Student: A phenylalanine on a helix is the only aromatic residue at this site on Petrotoga DhaL, the ADP-binding subunit of PEP-dependent dihydroxyacetone kinase.

The target sequence is MSCFGVKELAELLQSAVDSIQKIGGAKQGDKTLLDALIPAVLSLKISADAGVALSVAVRKSAQASTFGAEQTKYIVATRGRASYLGERSLQFPDAGATAIGIIFTQIANDIFQNSDGN

The starting nanobody is QVQLVETGGGLVQPGGSLKLSCAASGSISGILAMGWYRQAPGKQRELVATMLNSGIIYSEDSVKGRFTISRDNAKNTVYLQMNSLKPEDTAVYYCNAYRYLGTFEQYWGQGTQVTVSS

Modelled complex:
Amino acid sequence: MSCFGVKELAELLQSAVDSIQKIGGAKQGDKTLLDALIPAVLSLKISADAGVALSVAVRKSAQASTFGAEQTKYIVATRGRASYLGERSLQFPDAGATAIGIIFTQIANDIFQNSDGN
Amino acid sequence: QVQLVETGGGLVQPGGSLKLSCAASGSISGILAMGWYRQAPGKQRELVATMLNSGIIYSEDSVKGRFTISRDNAKNTVYLQMNSLKPEDTAVYYCNAYRYLGTFEQYWGQGTQVTVSS
Repeated sequence: MSCFGVKELAELLQSAVDSIQKIGGAKQGDKTLLDALIPAVLSLKISADAGVALSVAVRKSAQASTFGAEQTKYIVATRGRASYLGERSLQFPDAGATAIGIIFTQIANDIFQNSDGN
Repeated sequence: QVQLVETGGGLVQPGGSLKLSCAASGSISGILAMGWYRQAPGKQRELVATMLNSGIIYSEDSVKGRFTISRDNAKNTVYLQMNSLKPEDTAVYYCNAYRYLGTFEQYWGQGTQVTVSS
């Protein structure tokens, strides 16, 4: 009946971002999973404005999260488990951010397969 | 604070072209996306095209193939090349930016009028 759409997904994940920040104090750019999740949430917000189908929106959000995760290799870790590495964390993407990118990519693939089904 | 300044609007004949420009200044750290919305008289503001820092592009179906968004990251400037203009493209075009510094924030320019008329 009422549809769980792109806007609702964006709002759900925004709440997750807010909760993670509240608990840990981390921000975008701190070389954590938020560096992938925040771009994904933004992608979904814009997809909602554009009125695109859920499958398209999730695919774009997966791309945004993967890009965000890759950018963390240019950051020295200041929080989380990677912070114990200091400058040795450079040139490696954050593991939590990478996991977010993988999860979103798998979700996007699953939605695509289901939208192709009968 | 982020200031967005649009240029390039004007009056043009059907089939003509315009190039809009929007430069961001001020506290531009944390900008994740820049793009264009438009509002025709009596209508709601709608997304025209937006580009994320990742290079992911959203554009409304009615402008695909006619409008091209591009970005100069060094200048924090987004462009909208508008070709094959139609009377239905007549609107005020607003630059938009999304910034994230602990919360998502949107910033809007003052708008530039585009009028497509014989």

Tutor: Numbering runs sequentially along each chain, without an antibody scheme. Every structure and binding effect here is predicted; no binder has been made or tested.

Student: The binder's Tyr58, in CDR2, lies against the target's Ser43, Ile46, Ser47 and Lys60, hydrogen-bonding to both serines. Its Gly102, in CDR3, bonds to target Gln21 through the backbone. Tell me whether Y58F with G102A binds better or worse.

Tutor: Better, by prediction, so this candidate becomes the incumbent. Phe58 keeps the packing without the hydrogen bonds, and Ala102 keeps the Gln21 bond. The ring probably matters more than its hydroxyl, though neither change can be credited alone.

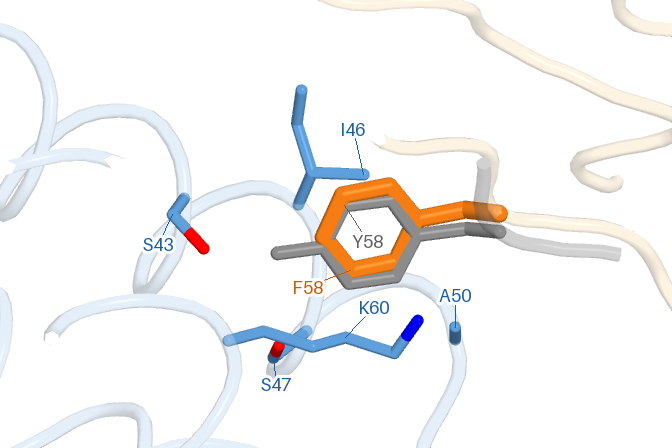
Y58F beside target Ser43, Ile46, Ser47 and Lys60, with the old side chain gray, the new one orange and target residues blue. Dashes in these pictures mark polar contacts in a single prediction; the text goes by what most predictions agree on, which may be fewer bonds.

Student: Consider I57T with Y98W. Our Ile57 makes a backbone hydrogen bond to the target's Lys60, and Tyr98 rests on its Leu42 and Ile46. Does predicted binding rise, fall or hold?

Tutor: It rises, and both changes carry forward. Thr57 preserves the backbone bond, while Trp98 also reaches Lys45. The broader ring may cover more of that helix's nonpolar surface.

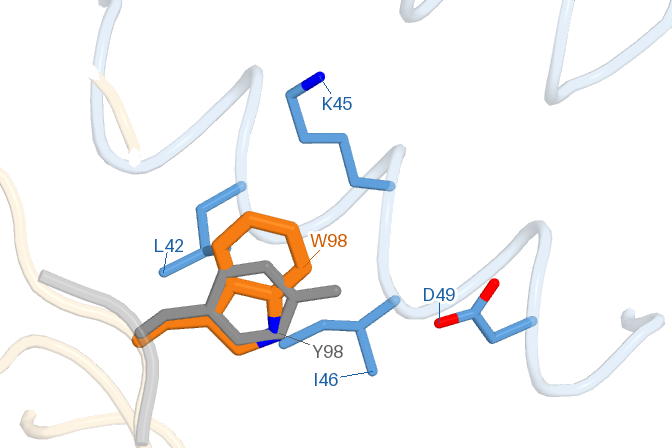
Y98W with target Leu42, Lys45, Ile46 and Asp49.

Student: Is G30Y with W98Y an improvement? Our Gly30, in CDR1, has no steady contact, and Trp98 covers target Leu42, Lys45 and Ile46.

Tutor: No, it's predicted to be on par, so the incumbent stays. Tyr30 finds no steady partner, and Tyr98 gives up Lys45. Either ring seems workable at 98, which cautions against crediting tryptophan alone for the previous gain.

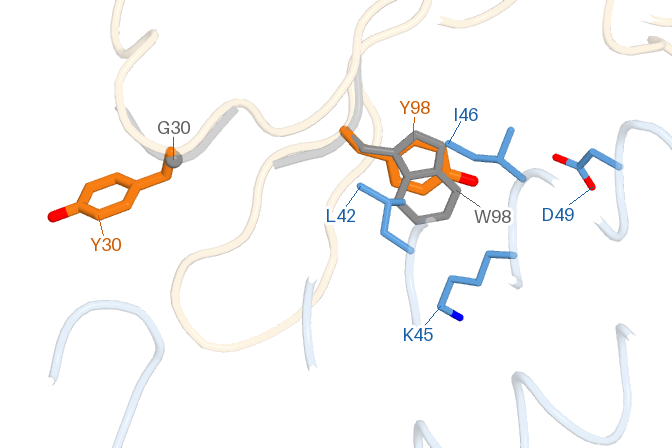
W98Y and G30Y, with target Leu42, Lys45, Ile46 and Asp49.

Student: Is F58S with W98D a gain or a loss? Both binder rings touch the target's Ile46 and its neighbors.

Tutor: Seemingly a large loss: no reliable binding pose is predicted. Small polar side chains probably leave that hydrophobic patch uncovered, and Asp98 could also repel the target's Asp49.

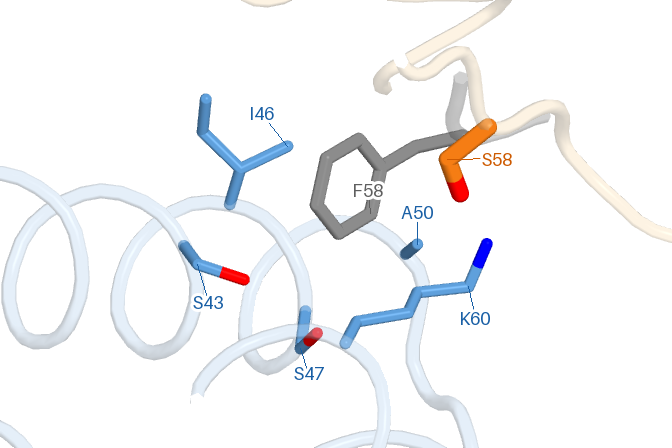
F58S laid onto the incumbent's pose, beside target Ser43, Ile46, Ser47 and Lys60.

Student: Hypothetically, would G30Y, Y100V and L101R make binding worse or better? Our Gly30 and Leu101 lack steady contacts, while Tyr100 hydrogen-bonds to target Gln21 and touches Ile38.

Tutor: Better, as modelled, making this the incumbent. Tyr30 now meets the target's Gln28, and Val100 keeps Ile38. Arg101 lies along Lys27, hydrogen-bonds to the Gln28 backbone and forms a salt bridge with Asp30. Engaging that target loop plausibly drives the gain, but no candidate isolates the arginine.

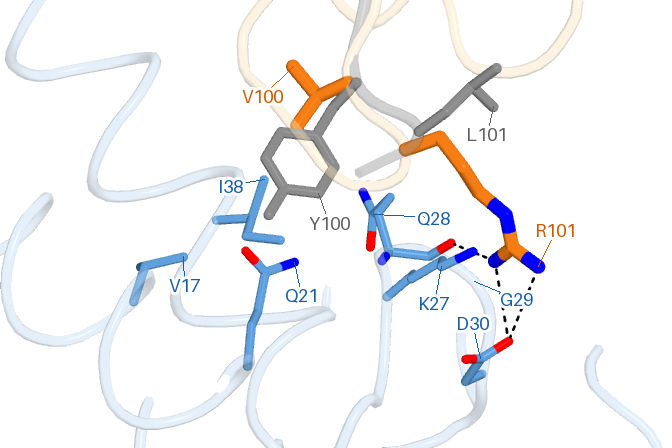
Y100V and L101R, with target Gln21, Lys27, Gln28, Asp30 and Ile38.

Student: Tell me how L32V with V100N fares. Our Leu32 touches target Leu42, and Val100 touches Ile38.

Tutor: Far worse, by prediction. Val32 still reaches Leu42, but Asn100 trades Ile38 for a hydrogen bond to Gln28. Our Tyr30 loses Gln28, and Arg101 loses Lys27. A polar contact seems a poor substitute for packing here, though shortening residue 32 may also cost something.

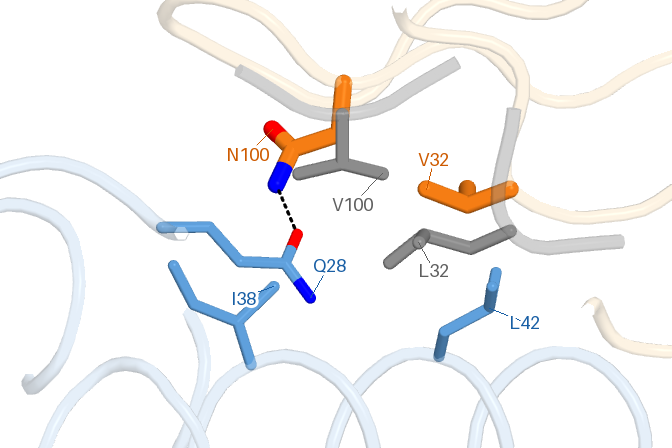
L32V and V100N, with target Gln28, Ile38 and Leu42.

Student: Consider L32I, F58K and A102T. Our Leu32 meets target Leu42, Phe58 spans Ser43, Ile46, Ser47 and Lys60, and Ala102 contacts Gln21 and Lys27. What happens to binding?

Tutor: The prediction drops sharply, with no dependable pose. Lys58 would remove a ring and put positive charge near the target's Lys60. That is a plausible cause, but the other changes could contribute.

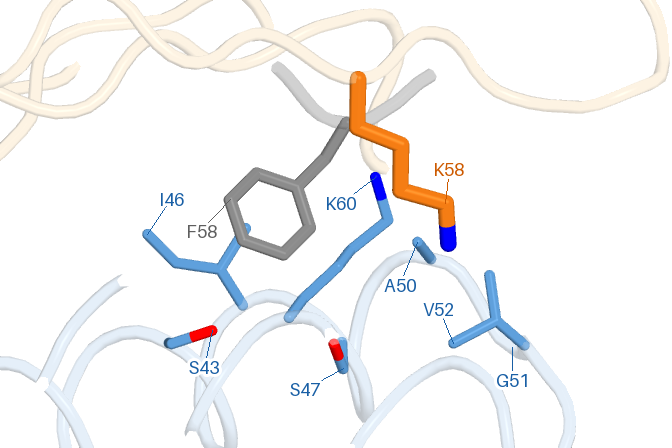
F58K laid onto the incumbent's pose, near target Ile46, Ser47 and Lys60.

Student: Does Y30F with A102L improve on the incumbent? Our Tyr30 touches target Gln28, while Ala102 bonds to Gln21 and touches Lys27.

Tutor: No, predicted binding is level, and neither is adopted. Phe30 keeps Gln28, suggesting the hydroxyl is dispensable. Leu102 loses Lys27 but retains the Gln21 bond, which needs only backbone atoms.

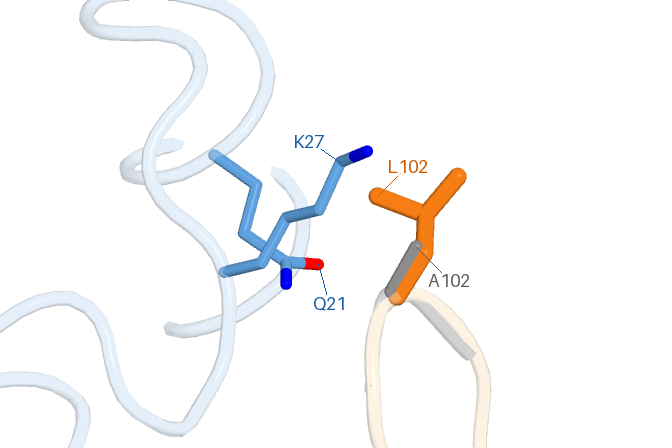
A102L with target Gln21 and Lys27.

Student: Gain or loss for L52F, S54R and F58Y? In our CDR2, Leu52 touches target Leu42 and Ser43, Ser54 touches Phe67, and Phe58 sits by Ser43 and Ile46.

Tutor: A predicted loss. Phe52 contacts Pro39, Leu42 and Ala64, and Tyr58 regains a Ser43 hydrogen bond. But Arg54 has no steady contact, and our Ile56 leaves Lys60. The added bulk may unsettle CDR2.

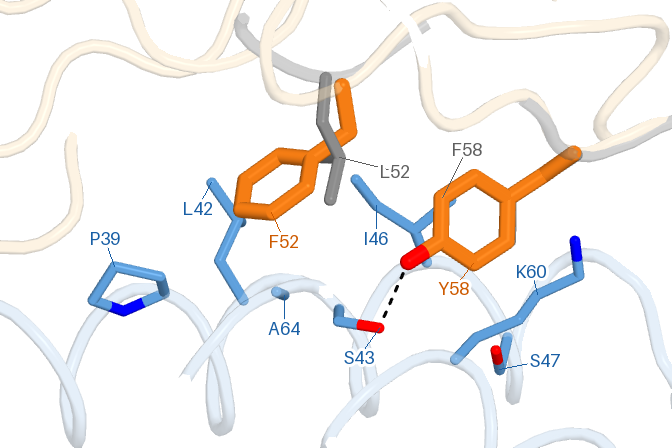
F58Y and L52F, with target Pro39, Leu42, Ser43, Ile46 and Ala64.

Student: Would Y30E, S54A and V100L hurt or help? Those binder residues currently touch target Gln28, Phe67 and Ile38, respectively.

Tutor: They're predicted to hurt badly, and the pose shifts. Ala54 keeps Phe67, but Glu30 loses its footing and Leu100 only grazes Gln21 and Ile38. Losing the ring at 30 or fitting poorly at 100 could each loosen that end of the interface.

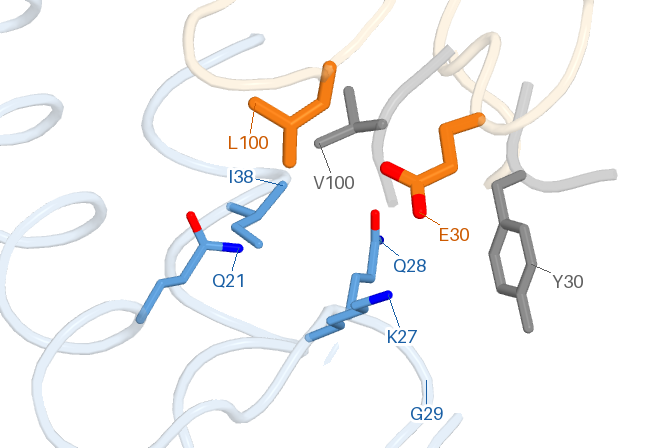
V100L and Y30E, with target Gln21, Lys27, Gln28 and Ile38.

Student: Tell me whether T50R with N53L is better or worse. Our Thr50 sits against target Ile46, and Asn53 just brushes Phe67.

Tutor: Far worse in the prediction, with no convincing pose. Arginine probably crowds Ile46 and buries a charge where compact threonine fits. The part played by Leu53 is unclear.

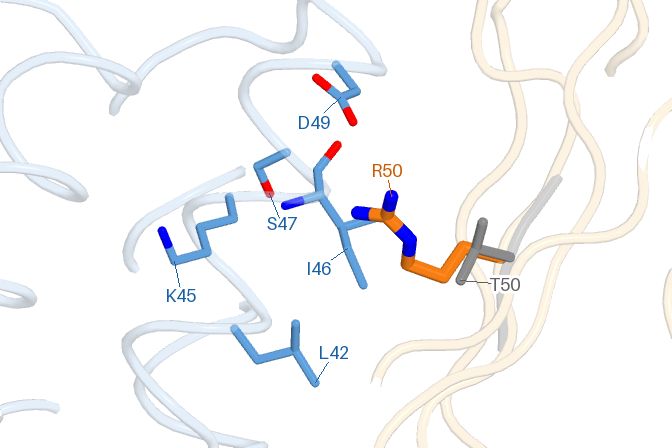
T50R laid onto the incumbent's pose, near target Leu42, Ile46 and Asp49.

Student: Consider A33V with A102N. Our Ala33, in CDR1, lightly touches target Leu42 and Ile46, while Ala102 contacts Gln21 and Lys27. Is binding raised, lowered or preserved?

Tutor: Lowered, as computed. Val33 packs against Leu42 and Ile46, but Asn102 loses the Gln21 bond, and our Leu52 and Ile56 lose Leu42 and Lys60, respectively. The new packing may come at the expense of existing contacts.

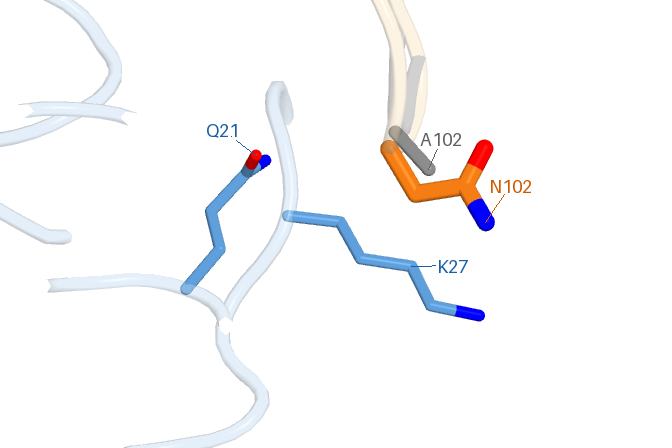
A102N with target Gln21 and Lys27.

Student: Is A33L with I56F an improvement? Our Ala33 skims target Leu42 and Ile46, and Ile56 nestles against Lys60, Gln63 and Ala64.

Tutor: No, it's a large predicted step backward, without a trustworthy pose. Both changes add bulk where the surfaces already meet, so either could prop them apart.

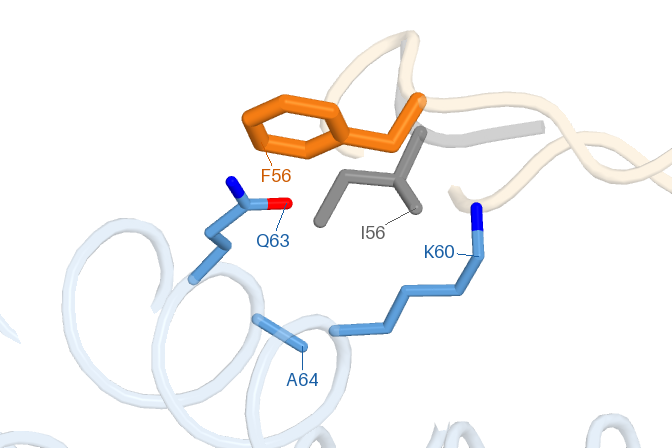
I56F laid onto the incumbent's pose, beside target Lys60, Gln63 and Ala64.

Student: Our Asn53 grazes target Phe67, and Val100 rests on Ile38. Is N53D with V100I a gain or a loss?

Tutor: Seemingly a wash in the prediction, so the incumbent holds. Asp53 remains peripheral, while Ile100 keeps Ile38 and adds Leu42. Isoleucine branches near the backbone like valine, which may suit this spot better than leucine's shape.

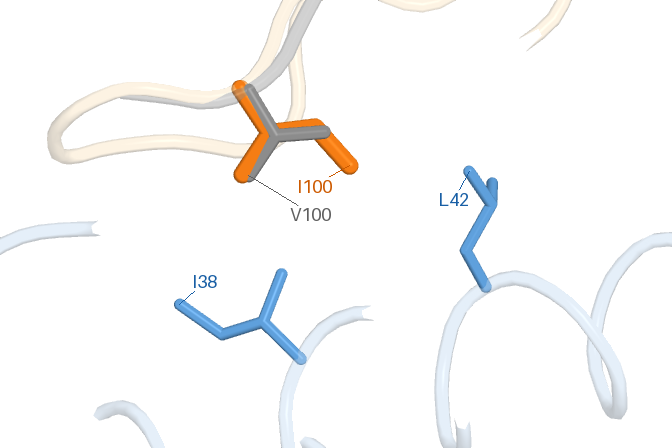
V100I with target Ile38 and Leu42.

Student: Hypothetically, would S54D with F58Y be worse or better? Our Ser54 meets target Phe67, and Phe58 covers Ser43, Ile46, Ser47 and Lys60.

Tutor: Neither, by prediction, so nothing changes. Asp54 keeps Phe67, and Tyr58 hydrogen-bonds to Ser43 but loses Ser47. Either ring appears acceptable at 58, so the earlier gain from Y58F with G102A need not come from removing the hydroxyl.

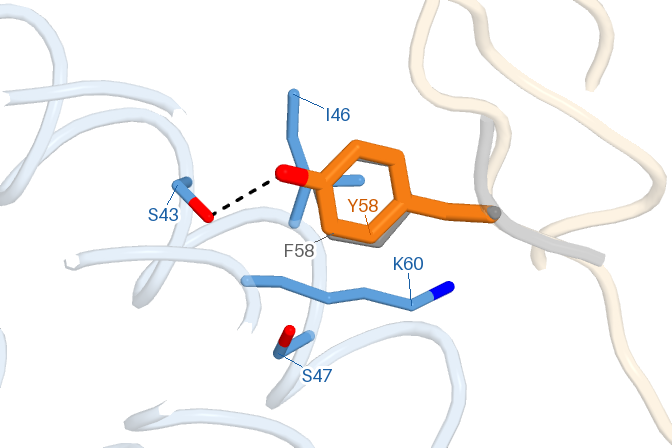
F58Y with target Ser43, Ile46, Ser47 and Lys60.

Student: Tell me how R101S with F104H compares. Our Arg101 engages target Lys27, Gln28 and Asp30, while Phe104 lies among Gln14, Ile38, Val41, Leu42 and Lys45.

Tutor: It's predicted to be far worse, with a shifted pose. Neither new residue holds a steady contact, and our Ala102 loses Gln21 and Lys27. Serine cannot supply the salt bridge, and histidine is probably too polar for that largely hydrophobic pocket.

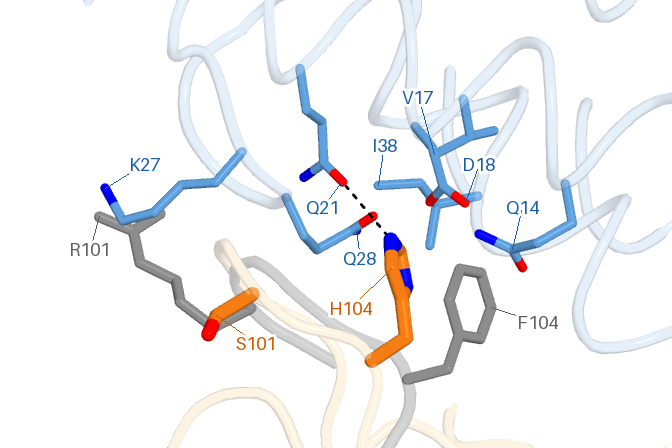
F104H and R101S, with target Gln14, Gln21, Lys27, Gln28 and Ile38.

Student: Consider A33I, S54R and T57V. Our Ala33 brushes target Leu42 and Ile46, Ser54 touches Phe67, and Thr57's backbone bonds to Lys60. Which way does binding move?

Tutor: Steeply down in the prediction, with no credible pose. Every candidate enlarging residue 33 fares worse, suggesting little room there. Arg54 also appears only in losing candidates, so the blame cannot be separated.

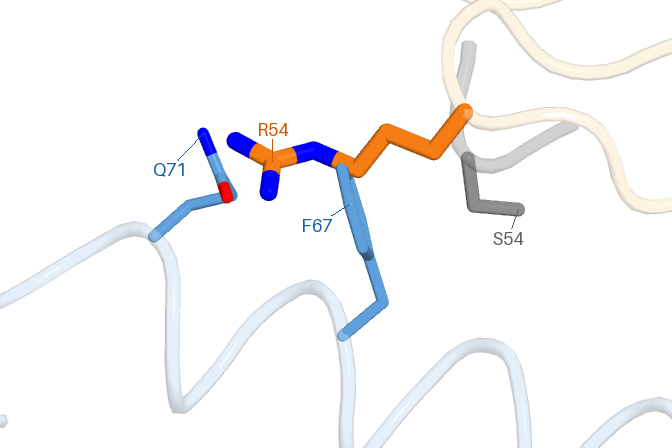
S54R laid onto the incumbent's pose, near target Phe67 and Gln71.

Student: Which design is best overall?

Tutor: The incumbent carrying G30Y, I57T, Y58F, Y98W, Y100V, L101R and G102A. It is predicted to bind far better than the start, with a confidently modelled interface.

Its sequence is QVQLVETGGGLVQPGGSLKLSCAASGSISYILAMGWYRQAPGKQRELVATMLNSGITFSEDSVKGRFTISRDNAKNTVYLQMNSLKPEDTAVYYCNAWRVRATFEQYWGQGTQVTVSS

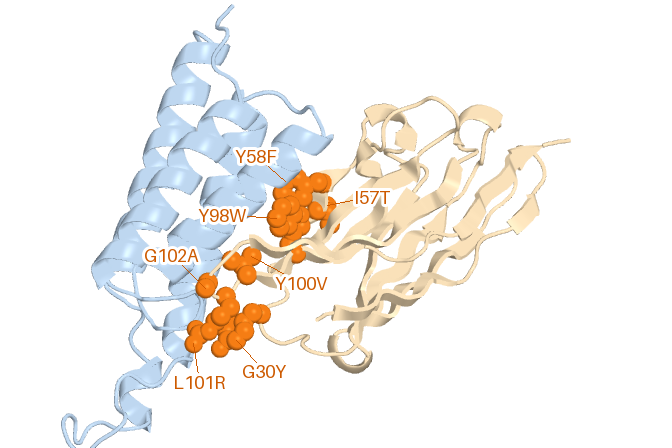
The final complex, with the target pale blue, the binder pale orange and side chains differing from the start as orange spheres.

Student: What does this target want from a binder?

Tutor: The predictions favor hydrophobic cover for its Ile38, Leu42 and Ile46. On the binder, that means phenylalanine or tyrosine at 58, tryptophan or tyrosine at 98, phenylalanine at 104, and valine or isoleucine at 100, supported by Leu32, Leu52 and Ile56.

Around that core, they favor Arg101 reaching the target's Asp30, a ring at 30 against Gln28, and backbone hydrogen bonds from 57 to Lys60 and from 102 to Gln21. Framework residues Tyr37 and Leu47 contact the target's Asp49, but no candidate varies them.

They disfavor extra bulk at binder positions 33, 50, 52 and 56, arginine at 54, and polar or charged replacements for the core rings. Because every candidate combines changes, each preference for a single position remains an inference.